Scientist: The target is an isochorismatase from Burkholderiaceae: MNRVTPIQHSPYTVSVYPIEQEPGLWFATYMIAEYRNGAERIVANVAMRHDTHRSEARARQAARRAGEHAAARLRQQ

The starting binder is a nanobody: QLQLVESGGGLVQAGGSMRLSCAASRNIDFYALGWHRQAPGKQRELVAKIVVDFTAYADSVKGRFTISRDNTKNTVYLQMNSLKVEDTAVYYCAAQRFGSPGLYWGQGTQVTVSS

Where do they meet?

Colleague: Mostly on the target's strands. The binder's CDR1 lies against target Tyr17, Met31 and Glu40 to Ile42, CDR2 reaches Ile19, Phe27 and the loop residue Arg49, and CDR3 covers the area around Tyr17. Numbering is sequential along each chain, not an antibody scheme. Both the structures and the verdicts on binding are computed rather than measured.

Scientist: The first round is p.Arg97Gln, in CDR3, where the arginine forms a salt bridge with target Glu40. How do you rate it?

Colleague: Harmful, most likely. No reliable pose emerges, perhaps because neutral glutamine cannot replace the charge pairing.

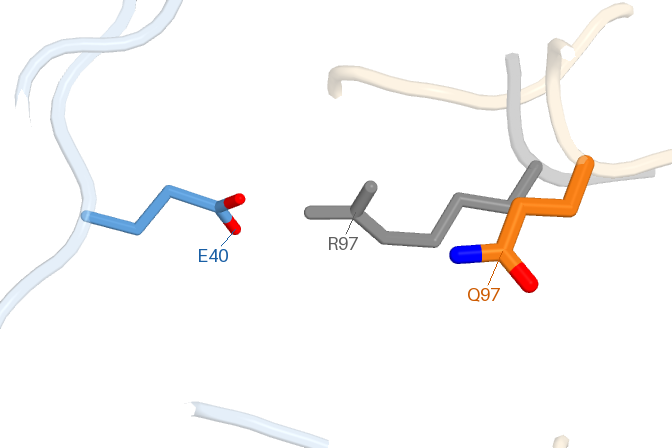
Binder p.Arg97Gln beside target Glu40, with the old side chain gray, the new one orange and target residues blue. Only one of the repeated predictions is pictured each time, with dashes for its possible hydrogen bonds; the text goes by what most predictions agree on, which may be fewer bonds.

Scientist: In CDR1, Ala32 rests against target Tyr17. What does p.Ala32Leu do to affinity?

Colleague: Predicted affinity falls. The binder's placement becomes uncertain, and leucine may be too large for the space.

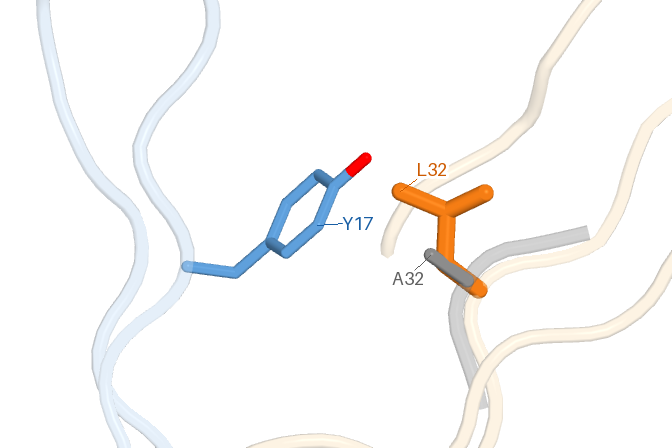
Binder p.Ala32Leu beside target Tyr17.

Scientist: Val51, in CDR2, touches target Tyr17 and Ile19. After p.Val51Phe, how well does the nanobody bind?

Colleague: Probably less well. It finds no convincing position, possibly because the ring crowds those neighbours.

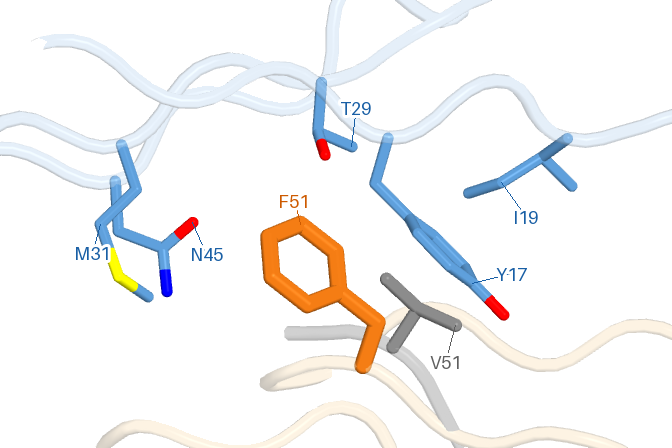
Binder p.Val51Phe with target Tyr17, Ile19 and Thr29.

Scientist: Gly99, in CDR3, only grazes target Ser15 and Val16. Rate p.Gly99Asp.

Colleague: Beneficial, most likely, so this becomes the incumbent, the design to build on. Asp99 lies against Ser15, makes a backbone-to-backbone hydrogen bond with Val16, and bonds to that backbone through its side chain too. It also forms salt bridges with the target's helical Arg60 and Arg64. Elsewhere, binder Phe30 picks up target Ala33, and binder Phe98 picks up Val16. The carboxylate plausibly anchors the loop at a positive patch.

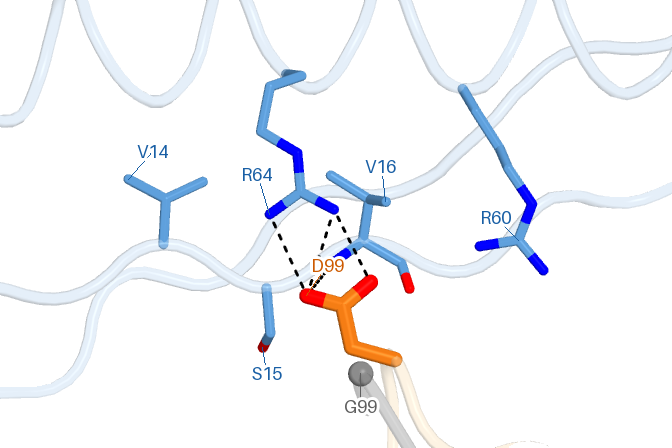
Binder p.Gly99Asp with target Ser15, Val16, Arg60 and Arg64.

Scientist: Back at Val51, against target Tyr17 and Ile19, how does p.Val51Met change affinity?

Colleague: Predicted affinity falls sharply, with no dependable pose. Methionine is hydrophobic and flexible, but may be too long here.

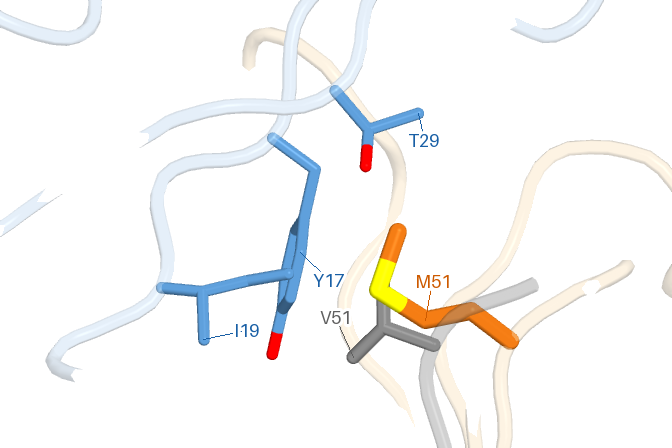
Binder p.Val51Met with target Tyr17, Ile19 and Thr29.

Scientist: And how well does it bind with p.Val51Trp at that same contact?

Colleague: Probably far less well than the incumbent. The docking is unresolved, and the bulky indole presumably cannot fit where valine does.

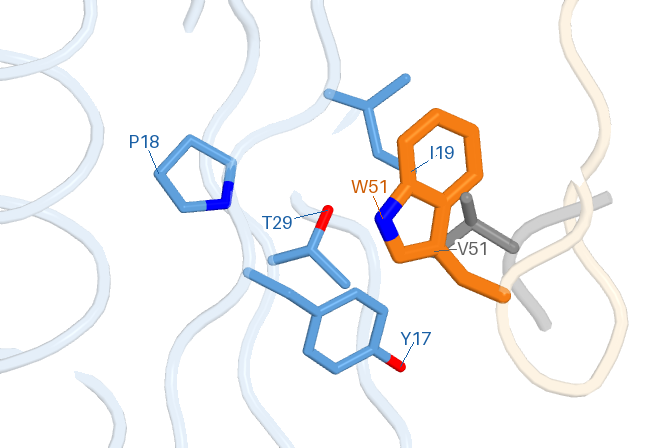
Binder p.Val51Trp with target Tyr17, Pro18 and Ile19.

Scientist: Phe54, in CDR2, leans on target Ile19, Phe27 and Arg49. Your verdict on p.Phe54Thr?

Colleague: Most likely beneficial, and it joins Asp99 in the incumbent. Thr54 keeps Ile19, gives up Phe27 and hydrogen-bonds to Arg49, while binder Phe30 gains contact with target Arg41. Threonine may suit this mixed surface by offering both a methyl group and a hydroxyl.

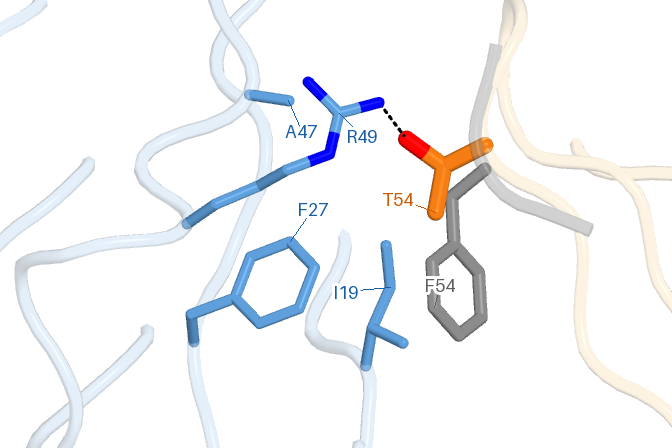
Binder p.Phe54Thr with target Ile19, Phe27 and Arg49.

Scientist: Phe30, in CDR1, nestles among target Met31, Ala33, Glu40, Arg41 and Ile42. Describe the effect of p.Phe30Lys.

Colleague: Predicted affinity drops steeply, and no trustworthy complex forms. Despite the nearby glutamate, this patch seems to need a ring's packing more than a positive charge.

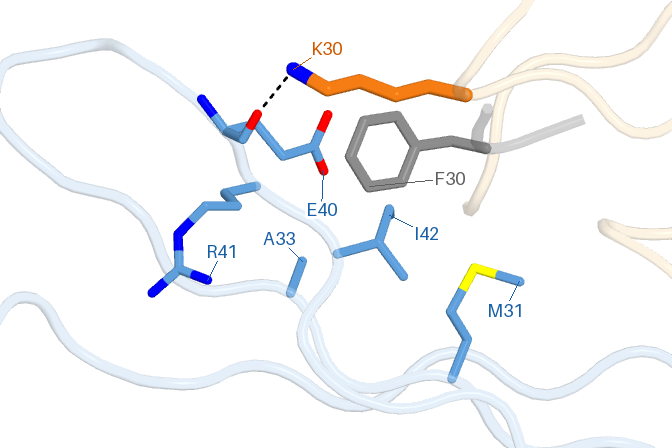
Binder p.Phe30Lys with target Met31, Glu40 and Ile42.

Scientist: Arg97 pairs with target Glu40. How is binding after p.Arg97Met?

Colleague: Probably much weaker, with the pose in doubt. Methionine is long but uncharged, so, like glutamine, it points to the salt bridge as what matters.

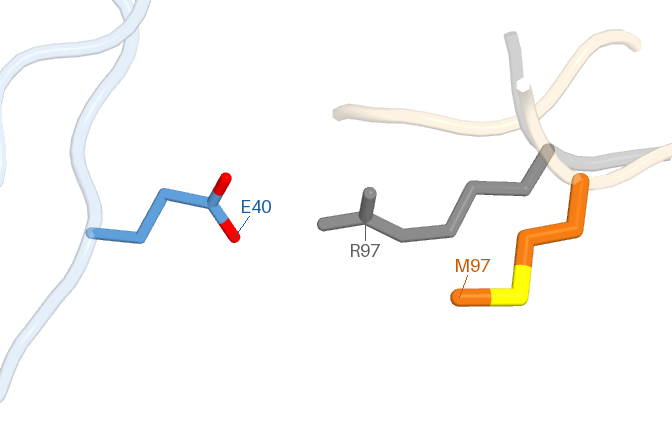
Binder p.Arg97Met, laid onto the earlier design's pose, beside target Glu40.

Scientist: Asp99 engages target Ser15, Val16, Arg60 and Arg64. Rate the reversion p.Asp99Gly.

Colleague: Very harmful, most likely. The binder has no settled placement. Glycine removes the carboxylate and may also loosen the loop.

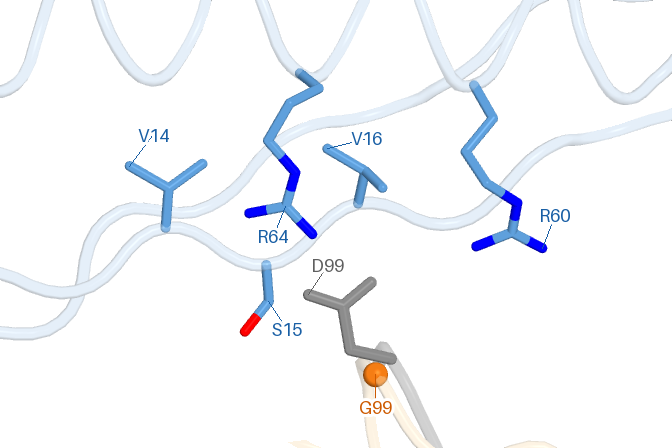
Binder p.Asp99Gly with target Val16, Arg60 and Arg64.

Scientist: What happens to affinity when p.Val51Tyr replaces the valine against target Tyr17 and Ile19?

Colleague: Predicted affinity falls a long way, without a credible pose. Phenylalanine, methionine, tryptophan and tyrosine are all larger than valine, which suggests a size limit.

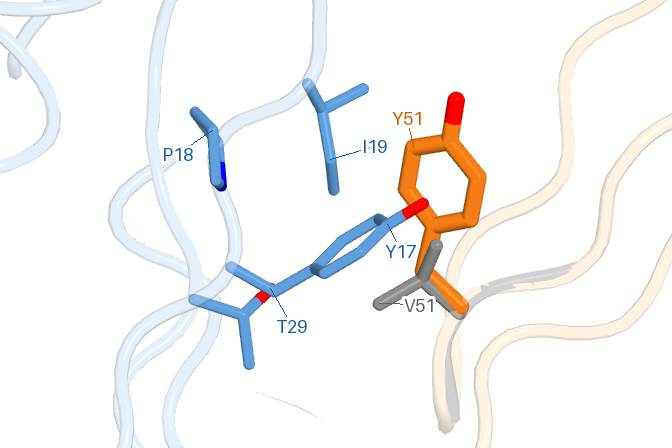
Binder p.Val51Tyr with target Tyr17, Pro18 and Ile19.

Scientist: Take Phe30 again, between target Met31, Ala33 and Glu40 to Ile42. How well does p.Phe30Arg bind?

Colleague: Probably far less well. No clear arrangement emerges. As with lysine, putting a charge against a partly hydrophobic patch is likely costly.

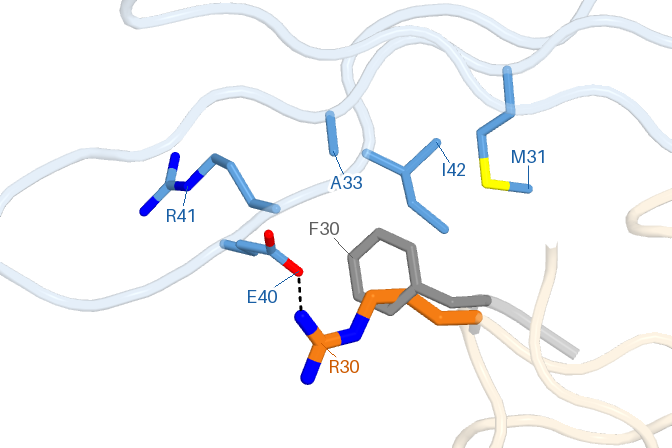
Binder p.Phe30Arg with target Met31, Glu40 and Ile42.

Scientist: How do you rate p.Asp99Asn, where the aspartate holds target Val16, Arg60 and Arg64?

Colleague: Strongly harmful, most likely, and the pose is unreliable. Asparagine has nearly the same shape and can still hydrogen-bond, so the missing negative charge is the likely cause.

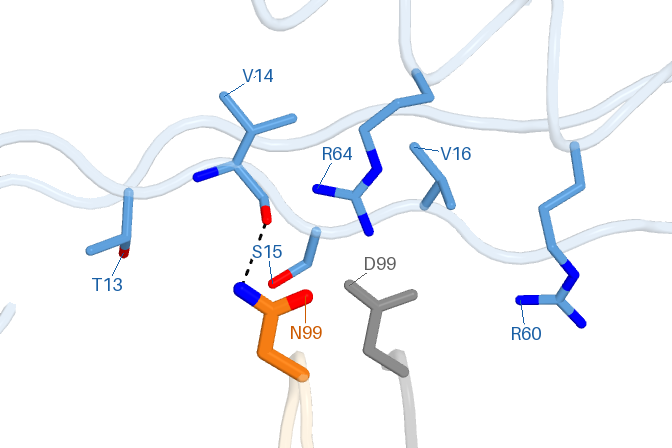
Binder p.Asp99Asn with target Val16, Arg60 and Arg64.

Scientist: Asp29, in CDR1, sits against target Ile42. Describe the change with p.Asp29Gly.

Colleague: Predicted affinity rises, and the incumbent takes on this mutation. Gly29 only brushes target Met31 and Ile42, so new contacts don't explain the gain. Removing a charge beside isoleucine, or freeing the backbone, might help.

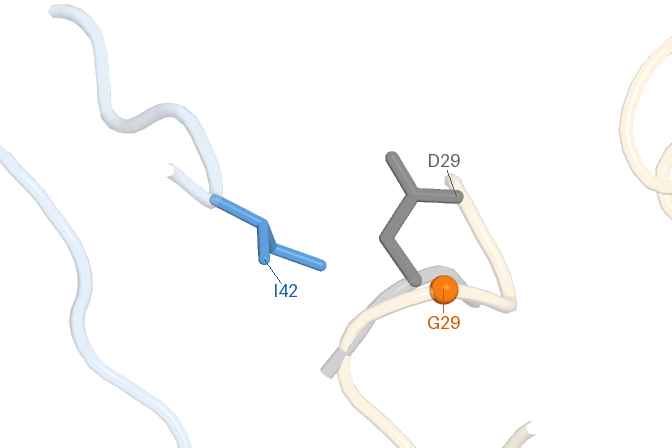
Binder p.Asp29Gly beside target Ile42.

Scientist: Phe30 now touches target Met31, Glu40, Arg41 and Ile42. How is binding after p.Phe30Met?

Colleague: Probably much weaker. Met30 still reaches Met31, Glu40 and Ile42, but loses Arg41. Hydrophobicity alone appears insufficient, and the broad, flat ring may be what fits.

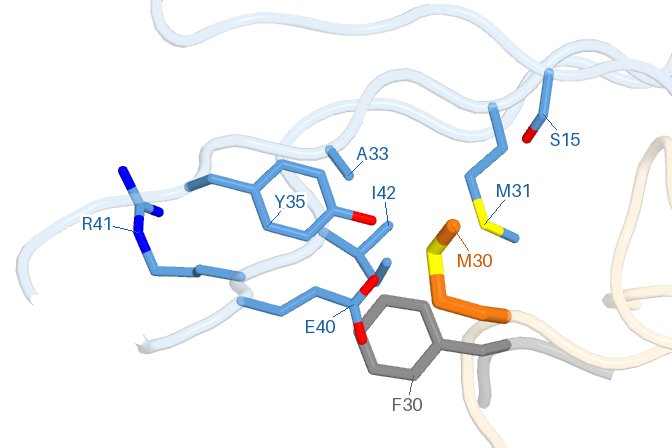
Binder p.Phe30Met with target Met31, Glu40, Arg41 and Ile42.

Scientist: Val52, in CDR2, rests on target Asn45. Rate p.Val52Ile.

Colleague: Neutral, most likely, so valine stays. Isoleucine makes the same contact, and its extra carbon seems to add nothing.

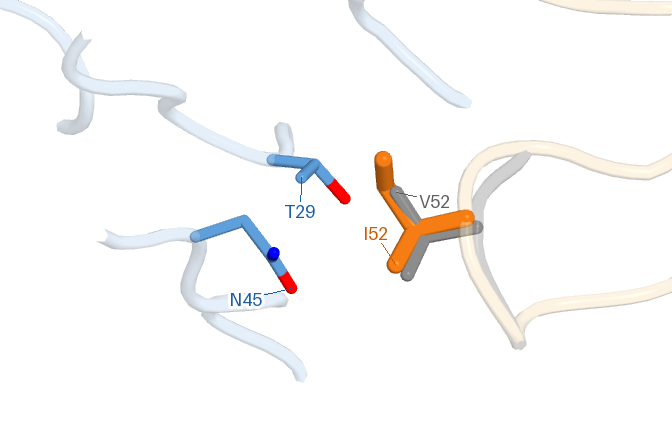
Binder p.Val52Ile with target Thr29 and Asn45.

Scientist: At that same contact with Asn45, what does p.Val52Gly do?

Colleague: Predicted affinity falls. Glycine hardly reaches Asn45, suggesting that some side-chain bulk is needed, which either valine or isoleucine supplies.

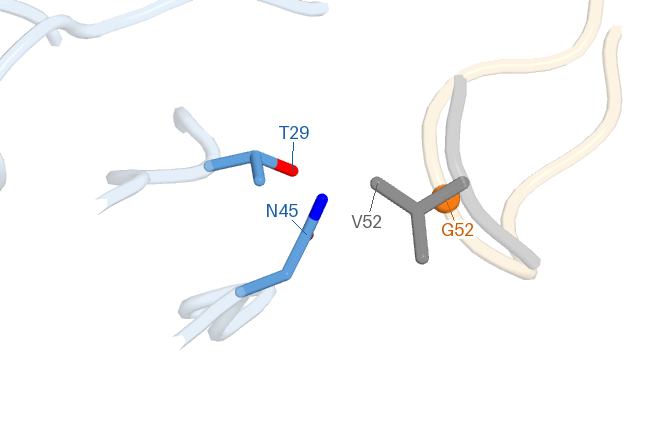
Binder p.Val52Gly with target Thr29 and Asn45.

Scientist: Asp99 touches target Ser15, bonds to Val16 and bridges Arg60 and Arg64. How well does p.Asp99Glu bind?

Colleague: Probably far less well. Glu99 keeps Ser15, a hydrogen bond to the Val16 backbone and the Arg64 salt bridge, but loses Arg60 and the backbone-to-backbone bond. The charge is unchanged, so the extra length probably displaces the loop.

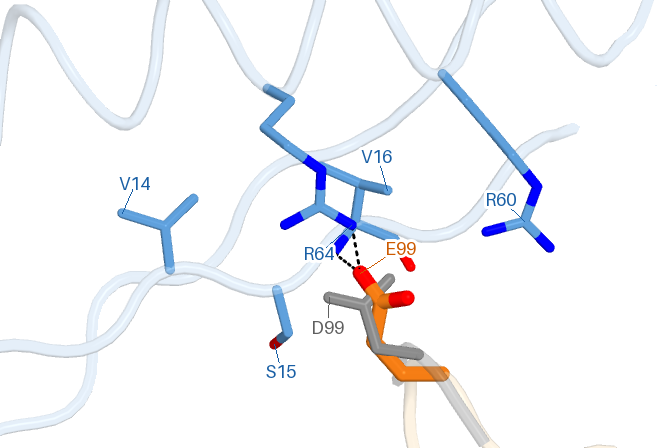
Binder p.Asp99Glu with target Val16, Arg60 and Arg64.

Scientist: Ala56, in CDR2, has no consistent contact with the target. How do you rate p.Ala56Lys?

Colleague: Beneficial, most likely, and it is kept. Lys56 hydrogen-bonds to the backbone of target Glu20, apparently spanning a gap that alanine cannot. No salt bridge with that glutamate is predicted.

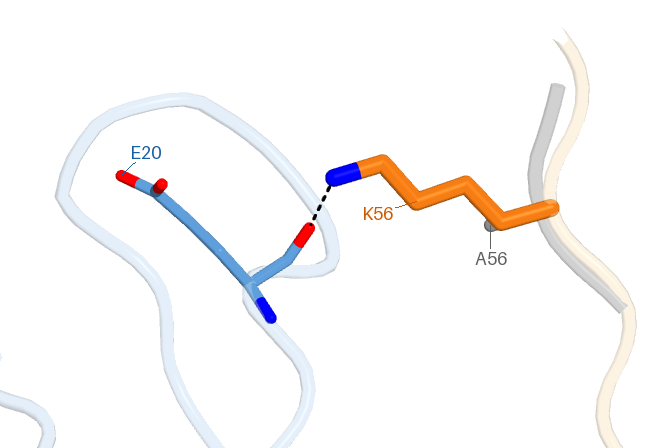
Binder p.Ala56Lys beside target Glu20.

Scientist: Which design comes out best overall?

Colleague: The one carrying p.Asp29Gly/p.Phe54Thr/p.Ala56Lys/p.Gly99Asp, which has a confidently modelled interface and is predicted to bind far better than the start: QLQLVESGGGLVQAGGSMRLSCAASRNIGFYALGWHRQAPGKQRELVAKIVVDTTKYADSVKGRFTISRDNTKNTVYLQMNSLKVEDTAVYYCAAQRFDSPGLYWGQGTQVTVSS

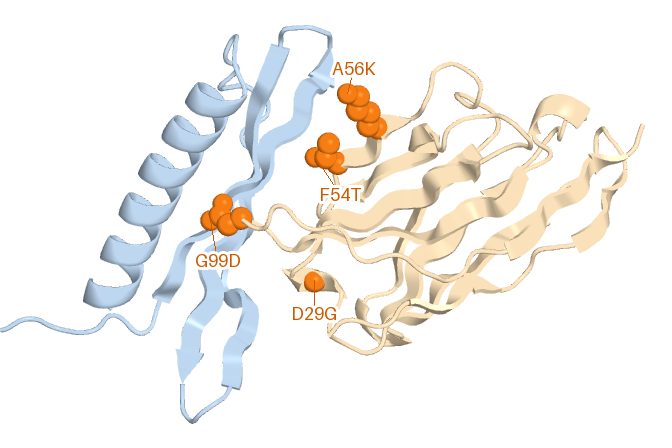
The whole final complex, with the target pale blue, the binder pale orange and side chains that differ from the start as orange spheres.

Scientist: So what does this target want from a binder?

Colleague: The predictions favor close packing on the strands, held by specific charge pairs. Binder Ala32, Val51, Gln96 and Phe98 gather around target Tyr17, though no round tests the last two. Position 99 is best as aspartate, whose charge and length seem to suit target Val16, Arg60 and Arg64 together. Position 97 favors arginine opposite target Glu40, and position 30 phenylalanine against target Glu40 to Ile42.

Around those, the predictions favor a binder with glycine at 29, valine or isoleucine at 52, threonine at 54 for target Ile19 and Arg49, and lysine at 56 for the target's Glu20 backbone. They argue against enlarging 32 or 51, removing the side chain at 52, trading the ring at 30 for a flexible or charged chain, neutralizing 97 or 99, and lengthening 99 by even one carbon.